Engineer: The target is a bacterial microcompartment protein that forms a homohexamer, and the binder is a nanobody of 125 residues.

Target sequence: MGDALGLIETKGLVACIEAADAMCKAANVELIGYENVGSGLVTAMVKGDVGAVKAAVDSGVESAQRIGEVVTSLVIARPHNDINKIVSHYKIAD

Starting nanobody: QVQLVETGGGLVQAGGSLRLSCAASGRTSSISSMAWFRQAPGTEREFVALIKRDGGTKYADSVKGRFVISRDNDKNMAYLQMNSLKSEDTAIYYCGAQIVYVDADEVPEDYFDYWGQGTQVTVSS

Computed backbone of the complex, before any changes:
Amino acid sequence: MGDALGLIETKGLVACIEAADAMCKAANVELIGYENVGSGLVTAMVKGDVGAVKAAVDSGVESAQRIGEVVTSLVIARPHNDINKIVSHYKIAD
Amino acid sequence: QVQLVETGGGLVQAGGSLRLSCAASGRTSSISSMAWFRQAPGTEREFVALIKRDGGTKYADSVKGRFVISRDNDKNMAYLQMNSLKSEDTAIYYCGAQIVYVDADEVPEDYFDYWGQGTQVTVSS
Repeated sequence: MGDALGLIETKGLVACIEAADAMCKAANVELIGYENVGSGLVTAMVKGDVGAVKAAVDSGVESAQRIGEVVTSLVIARPHNDINKIVSHYKIAD
Repeated sequence: QVQLVETGGGLVQAGGSLRLSCAASGRTSSISSMAWFRQAPGTEREFVALIKRDGGTKYADSVKGRFVISRDNDKNMAYLQMNSLKSEDTAIYYCGAQIVYVDADEVPEDYFDYWGQGTQVTVSS
């Protein structure tokens, strides 16, 4: 599994769940977490090879936009090693 | 869907300047970044410059200091001001667009979702 990071931030949880579901179905990525950042904003995060993450985030944005608002999206191809400290803080419990 | 159309190519003497334009149409509100790539005969398409919706820019080392990318979000236009042109800049220049921005050290063409048909720039001695 590669270490590229994909993020989709939506307005509202429903659009975020749709984004996350679409990301996981579109490519071989691991959903690593989500964060409610306040004011109704929710961010879903995936990791994997950069090609897979790009495909996943592309699909997630398209799907989420059909039912809600995507505020921003991003792929970080080679996150700095210290980014894992931030990402692990938001991991979904097993 | 997004359509991209490049204009402004042509023949110019070395040391001269050209300004390329890329007009985007269709679902342009979904575009996170626009970029210029170029392809000389017998080579792969190479990154030239990129501009994000927020105005952030990135340049290939070979053009830094000579080329300036800009955009007008209201008109859905991206521009490439090419100064101090060299014969090595001769190529077909392509405008590309990303829906989801990929933050990476290199900017390969595979990260772009839409492309124009290209415009020829020829720099003569």

How does the starting design sit?

Analyst: All the structures and outcomes here are computed predictions of the interface, not measurements. Numbering runs sequentially along each chain, without an antibody scheme.

The nanobody's CDR3 lies along a target strand and the helix beside it. Binder Y101 and D103 form backbone hydrogen bonds with target V75, and D103 also with A77. Binder V100 rests against target V57, D58, S73 and L74, V102 against K54 and V75, and Y111 against V50. Binder D105 forms a salt bridge with target R78, and binder D113 forms one with K54 while lying near the like-charged D58.

Engineer: What does V100R+D103W do in the first trial?

Analyst: It is predicted to bind far worse, with no reliable placement on the target. Arginine may be too long for the valine's spot between helix and strand, and tryptophan may crowd the backbone pairing at 103. The starting design remains the working design.

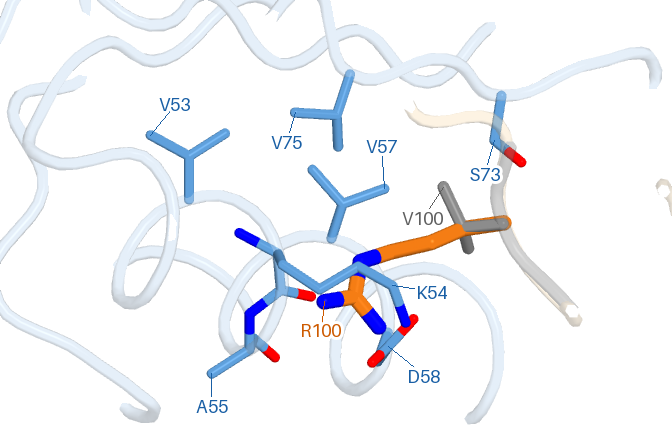
V100R laid onto the earlier pose near target V57, D58 and S73, with the old side chain gray, the new one orange and target residues blue. In every panel, a dashed line is a polar contact in that particular model; only those that persist from model to model count as bonds in the text.

Engineer: And Y111W+D113Q?

Analyst: This pair is predicted to bind better and becomes the working design. The larger ring at 111 keeps the contact with target V50 and adds K54, along with a backbone hydrogen bond to it. Q113 gives up the K54 salt bridge but hydrogen-bonds to target D58, which the aspartate probably repelled. Either swap could supply the gain.

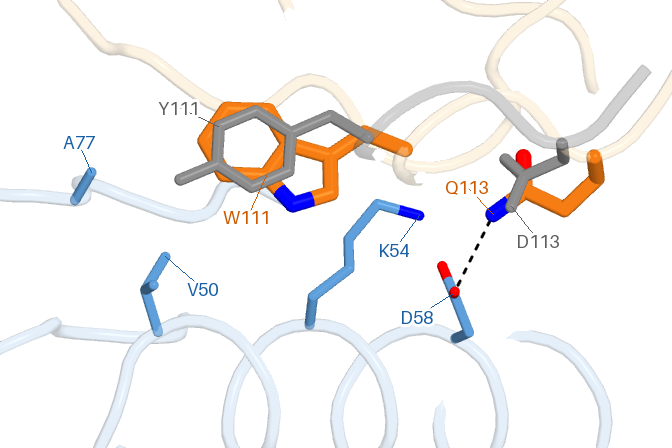
Y111W+D113Q with target V50, K54 and D58.

Engineer: How does Y101H+A104P fare?

Analyst: Far worse binding is predicted, and no dependable pose emerges. Histidine offers less surface than the tyrosine lying against target L74. Binder A104 only grazes target A77, but proline could distort the neighboring backbone pairing.

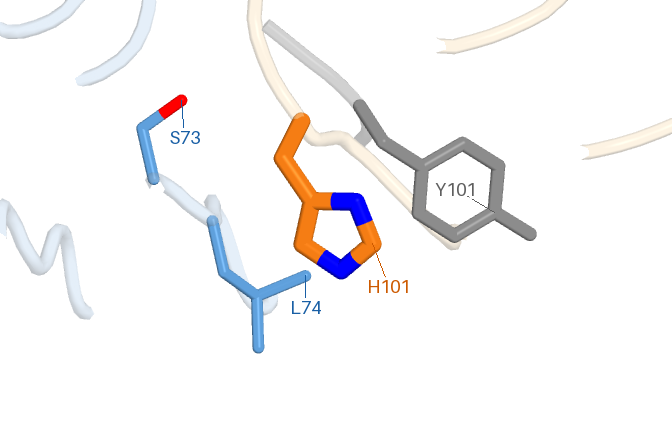
Y101H laid onto the earlier pose beside target S73 and L74.

Engineer: What about V102N+D103L?

Analyst: The variant is predicted to bind far worse, and its position is uncertain. Asparagine puts a polar amide where valine meets target V75 and K54. The bonds at 103 come from the backbone, so they don't explain what leucine might cost.

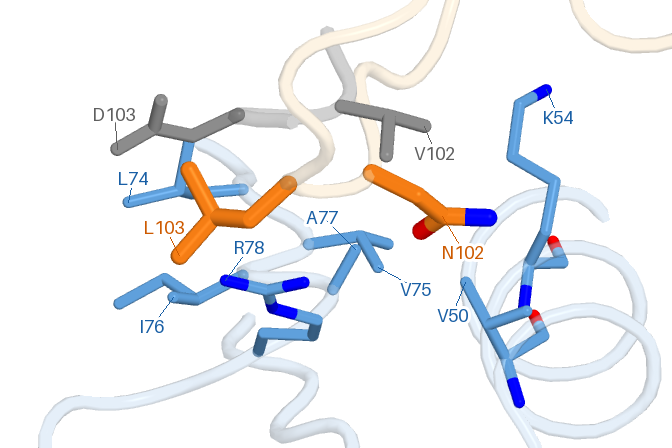
V102N+D103L laid onto the earlier pose near target K54, V75 and A77.

Engineer: Next comes V102K+W111D.

Analyst: It is predicted to bind far worse, without a convincing pose. Both swaps replace hydrophobic contacts with charges. Lysine at 102 would sit near the positive target K54, and aspartate cannot cover target V50 as tryptophan does.

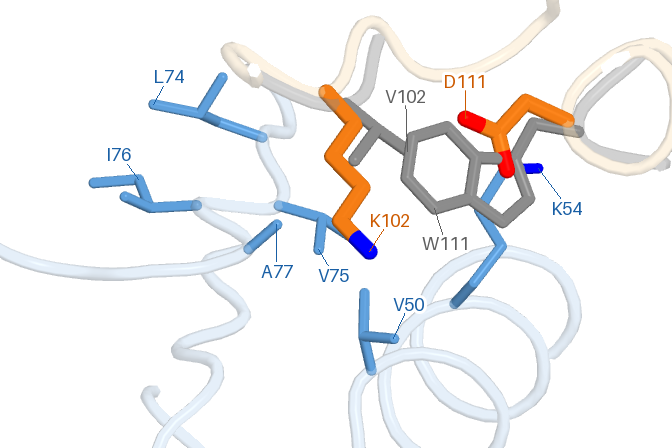
V102K+W111D laid onto the earlier pose near target V50, K54 and V75.

Engineer: And V102I+W111D?

Analyst: The prediction is again far worse binding, with no settled pose. Isoleucine preserves the hydrophobic character at 102, so losing the ring against target V50 and K54 is the more obvious suspect, though the extra carbon may also matter.

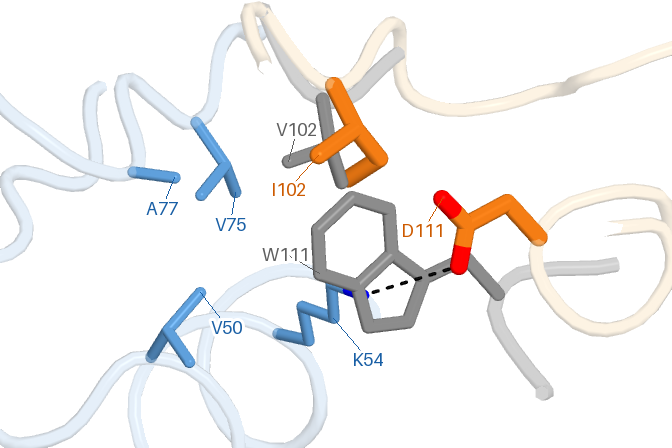
V102I+W111D with target V50, K54 and V75.

Engineer: What happens with V100G+W111E?

Analyst: It is expected to bind far worse and cannot be placed reliably. Glycine removes a side chain that, in the working design, touches target V57, D58, V61, S73 and L74. Glutamate could in principle pair with target K54, but it sacrifices the ring.

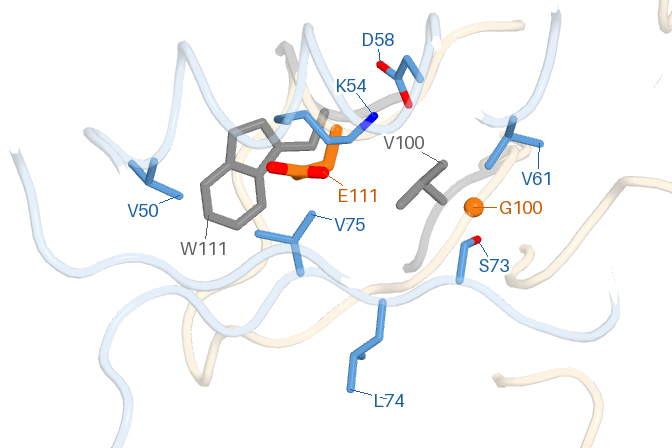
V100G+W111E laid onto the earlier pose near target V50, K54, V61 and S73.

Engineer: How about S30F+Y101F?

Analyst: That pair is predicted to bind far worse, leaving the pose in doubt. Binder S30, in CDR1, only brushes target Q65, and phenylalanine may be too bulky there. At 101, beside target L74, only a hydroxyl goes. The contacts don't show which swap matters.

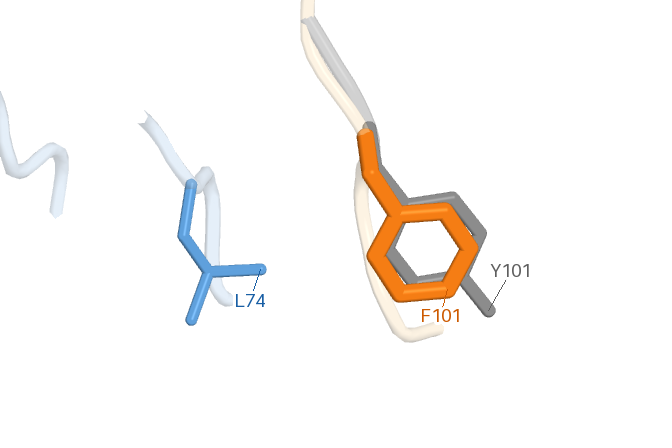
Y101F laid onto the earlier pose beside target L74.

Engineer: And Q98K+V102T?

Analyst: Predicted binding is far worse, with no trustworthy pose. Binder Q98 just reaches target K54, so lysine would bring like charges together. Threonine keeps valine's shape at 102 but presents a hydroxyl near target V75. Either could be costly.

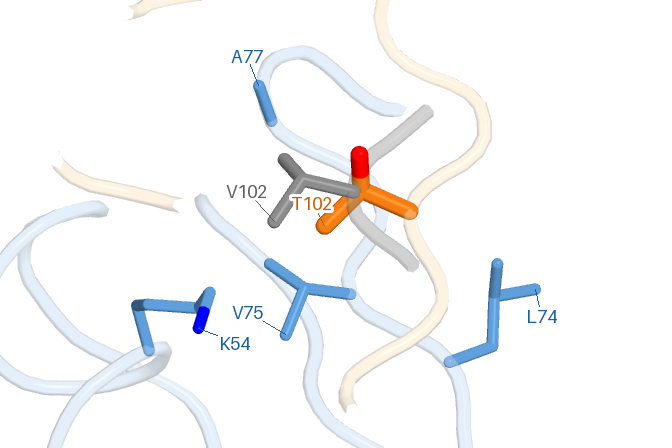
V102T laid onto the earlier pose near target K54 and V75.

Engineer: What does A104G+W111D give?

Analyst: It is predicted to bind far worse and finds no clear position. Glycine loses little contact with target A77, though it may loosen the loop. Every variant with an acid at 111 fares this way, which suggests that target V50 and K54 favor the ring, although each also carries another swap.

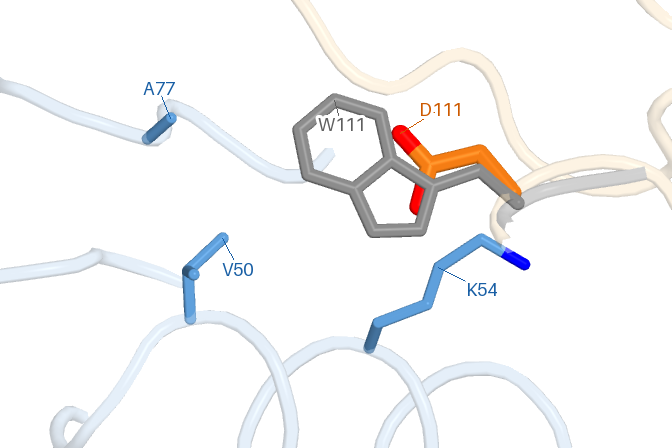
W111D laid onto the earlier pose near target V50 and K54.

Engineer: What about Q98E+V100T?

Analyst: Better binding is predicted, and both swaps join the working design. E98 turns a marginal contact into a salt bridge with target K54. T100 stays against target V57, S73 and L74, adds hydrogen bonds to D58 and S73, and makes backbone hydrogen bonds with K54 and D58. Binder I99 also gains contact with target D58, V61 and E62. Threonine plausibly suits this partly polar spot by offering a hydroxyl at valine's size, but the swaps share the credit.

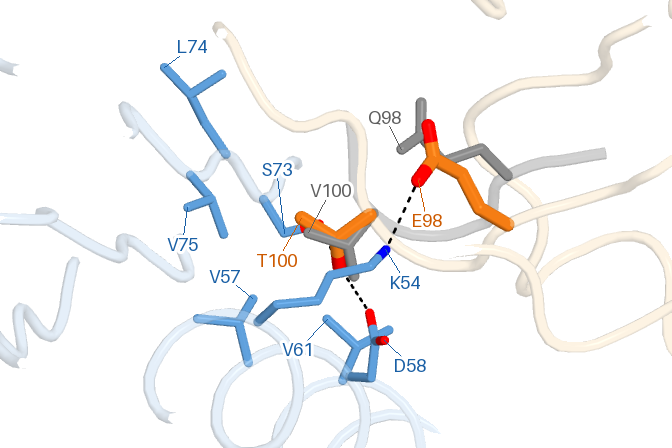
Q98E+V100T with target K54, V57, D58 and S73.

Engineer: And T100V+V102I?

Analyst: This is predicted to bind far worse, with no reliable pose. Valine at 100 forfeits the hydroxyl that can bond to target D58 and S73. Earlier designs sit on the target with that valine, however, so isoleucine may also be crowding target K54 and V75.

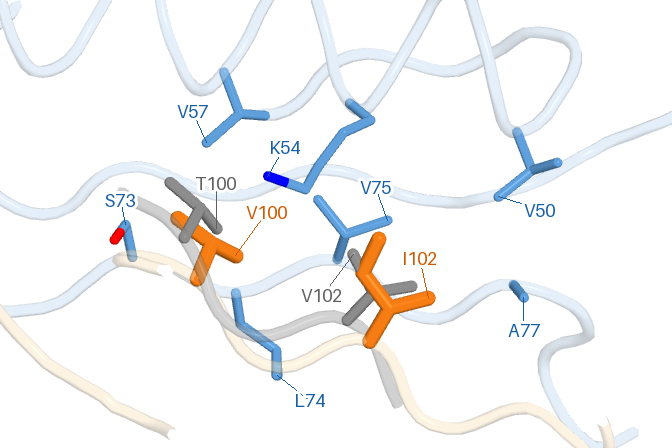
T100V+V102I with target K54, V57, S73 and V75.

Engineer: How does T100I+D103Q do?

Analyst: The variant is modelled to bind far worse, and its placement is unresolved. Isoleucine removes the hydroxyl and adds bulk between the target's helix and strand. Glutamine could in principle keep the backbone bonds to target V75 and A77, so its share is unclear.

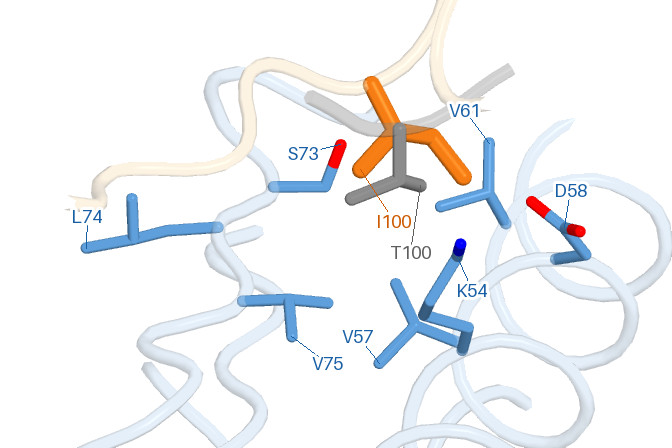
T100I with target V57, D58, S73 and L74.

Engineer: What about E98D+Y101F?

Analyst: It is predicted to bind far worse, although a pose persists. D98 keeps the salt bridge to target K54, but the shorter acid lies close to target D58, and binder T100 loses its backbone hydrogen bond to D58. F101 retains the backbone bond to target V75 but loses the L74 contact. Both repulsion and lost packing may contribute.

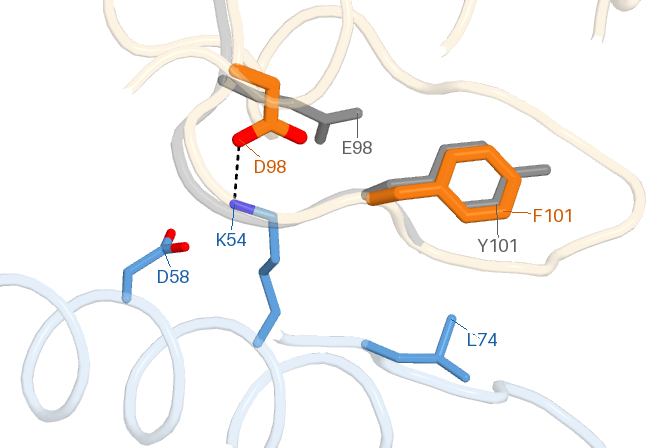
E98D+Y101F with target K54, D58 and L74.

Engineer: And V102L+D103L?

Analyst: Far worse binding is expected, with no dependable pose. Leucine branches farther from the backbone than valine and may fit poorly against target K54 and V75. At 103 it also replaces a charge with a hydrophobic group, and the effects can't be separated.

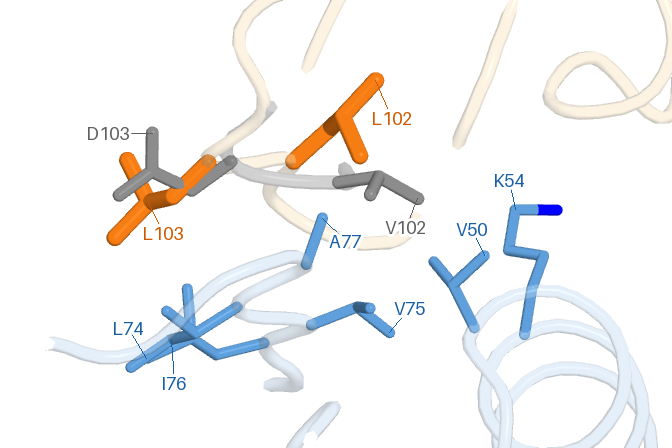
V102L+D103L with target K54, V75 and A77.

Engineer: What does S30I+D103E do?

Analyst: The pair is predicted to bind better and is carried into the working design. Where serine hardly reaches target Q65, I30 rests against both E62 and Q65, probably along their carbon stretches. Binder R27 also gains a hydrogen bond to Q65. E103 keeps the same backbone bonds to target V75 and A77. The new contacts are in CDR1, but neither swap is tested alone.

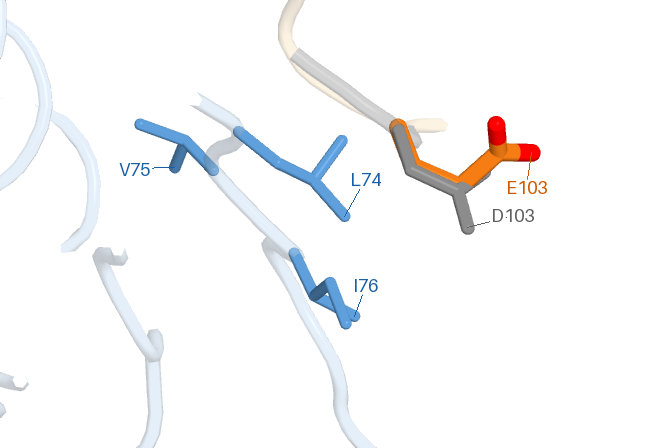
D103E beside target L74, V75 and I76.

Engineer: How about T100K+Y101H?

Analyst: It is predicted to bind far worse and has no convincing placement. Lysine might seem a partner for target D58, but it is probably too long to replace threonine's compact hydrogen bonding. Histidine also changes a residue whose backbone pairs with target V75.

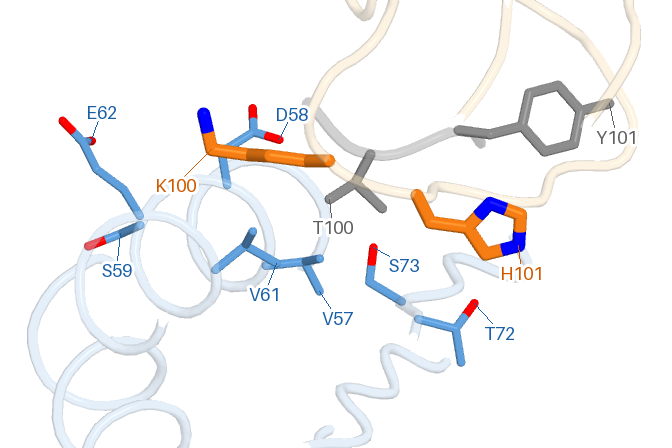
T100K+Y101H with target V57, D58, E62 and S73.

Engineer: And R27K+I99V?

Analyst: Predicted binding is far worse, though the nanobody still has a pose. K27 loses arginine's hydrogen bond to target Q65 and only skims R66, while binder I30 loses contact with target E62. V99 still touches target D58 and V61. A weakened CDR1 contact is a plausible cause, but the smaller side chain at 99 may contribute.

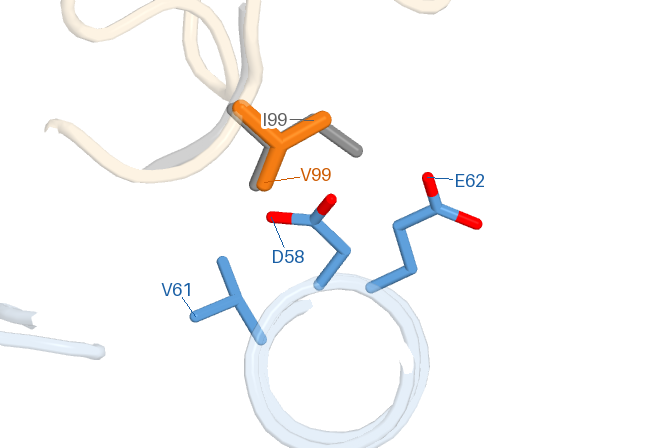
I99V with target D58, V61 and E62.

Engineer: What happens with E103P+W111F?

Analyst: This variant is predicted to bind far worse, and its pose is uncertain. Proline lacks the backbone NH, so it probably disrupts the pairing with target V75 and A77. Phenylalanine offers target V50 and K54 a smaller ring than tryptophan.

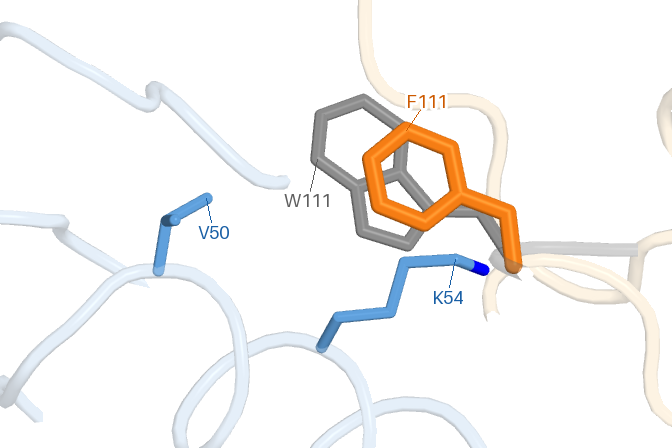
W111F with target V50 and K54.

Engineer: Which design comes out best overall?

Analyst: It is the working design carrying S30I+Q98E+V100T+D103E+Y111W+D113Q. It is predicted to bind far better than the start, and its modelled interface is confident.

Final nanobody: QVQLVETGGGLVQAGGSLRLSCAASGRTSIISSMAWFRQAPGTEREFVALIKRDGGTKYADSVKGRFVISRDNDKNMAYLQMNSLKSEDTAIYYCGAEITYVEADEVPEDWFQYWGQGTQVTVSS

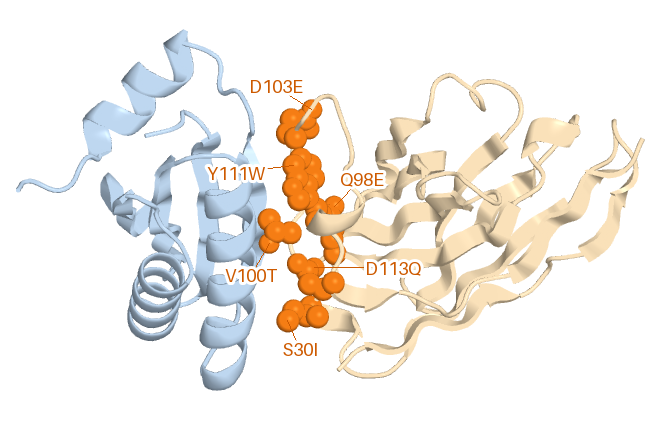
The whole final complex, with the target pale blue, the binder pale orange and side chains that differ from the start as orange spheres.

Engineer: What does this target want from a binder?

Analyst: The predictions favor a CDR3 whose backbone pairs with target V75 and A77 through binder 101 and 103, with tyrosine and glutamate there. They favor a small branched residue at 100, preferably threonine for target D58 and S73, valine at 102 against K54 and V75, and tryptophan at 111 over V50 and K54.

Along the target helix, they favor glutamate at 98 for K54, neutral glutamine at 113 for D58, and isoleucine at 99 against D58 and V61. In CDR1, R27 bonds to target Q65 and I30 covers E62 and Q65.

They disfavor acids at 111, bulk or glycine at 100, replacements for V102, proline at 103 or 104, and like charges close to target K54 or D58. Since all the swaps come in pairs, each preference at a single position remains an inference.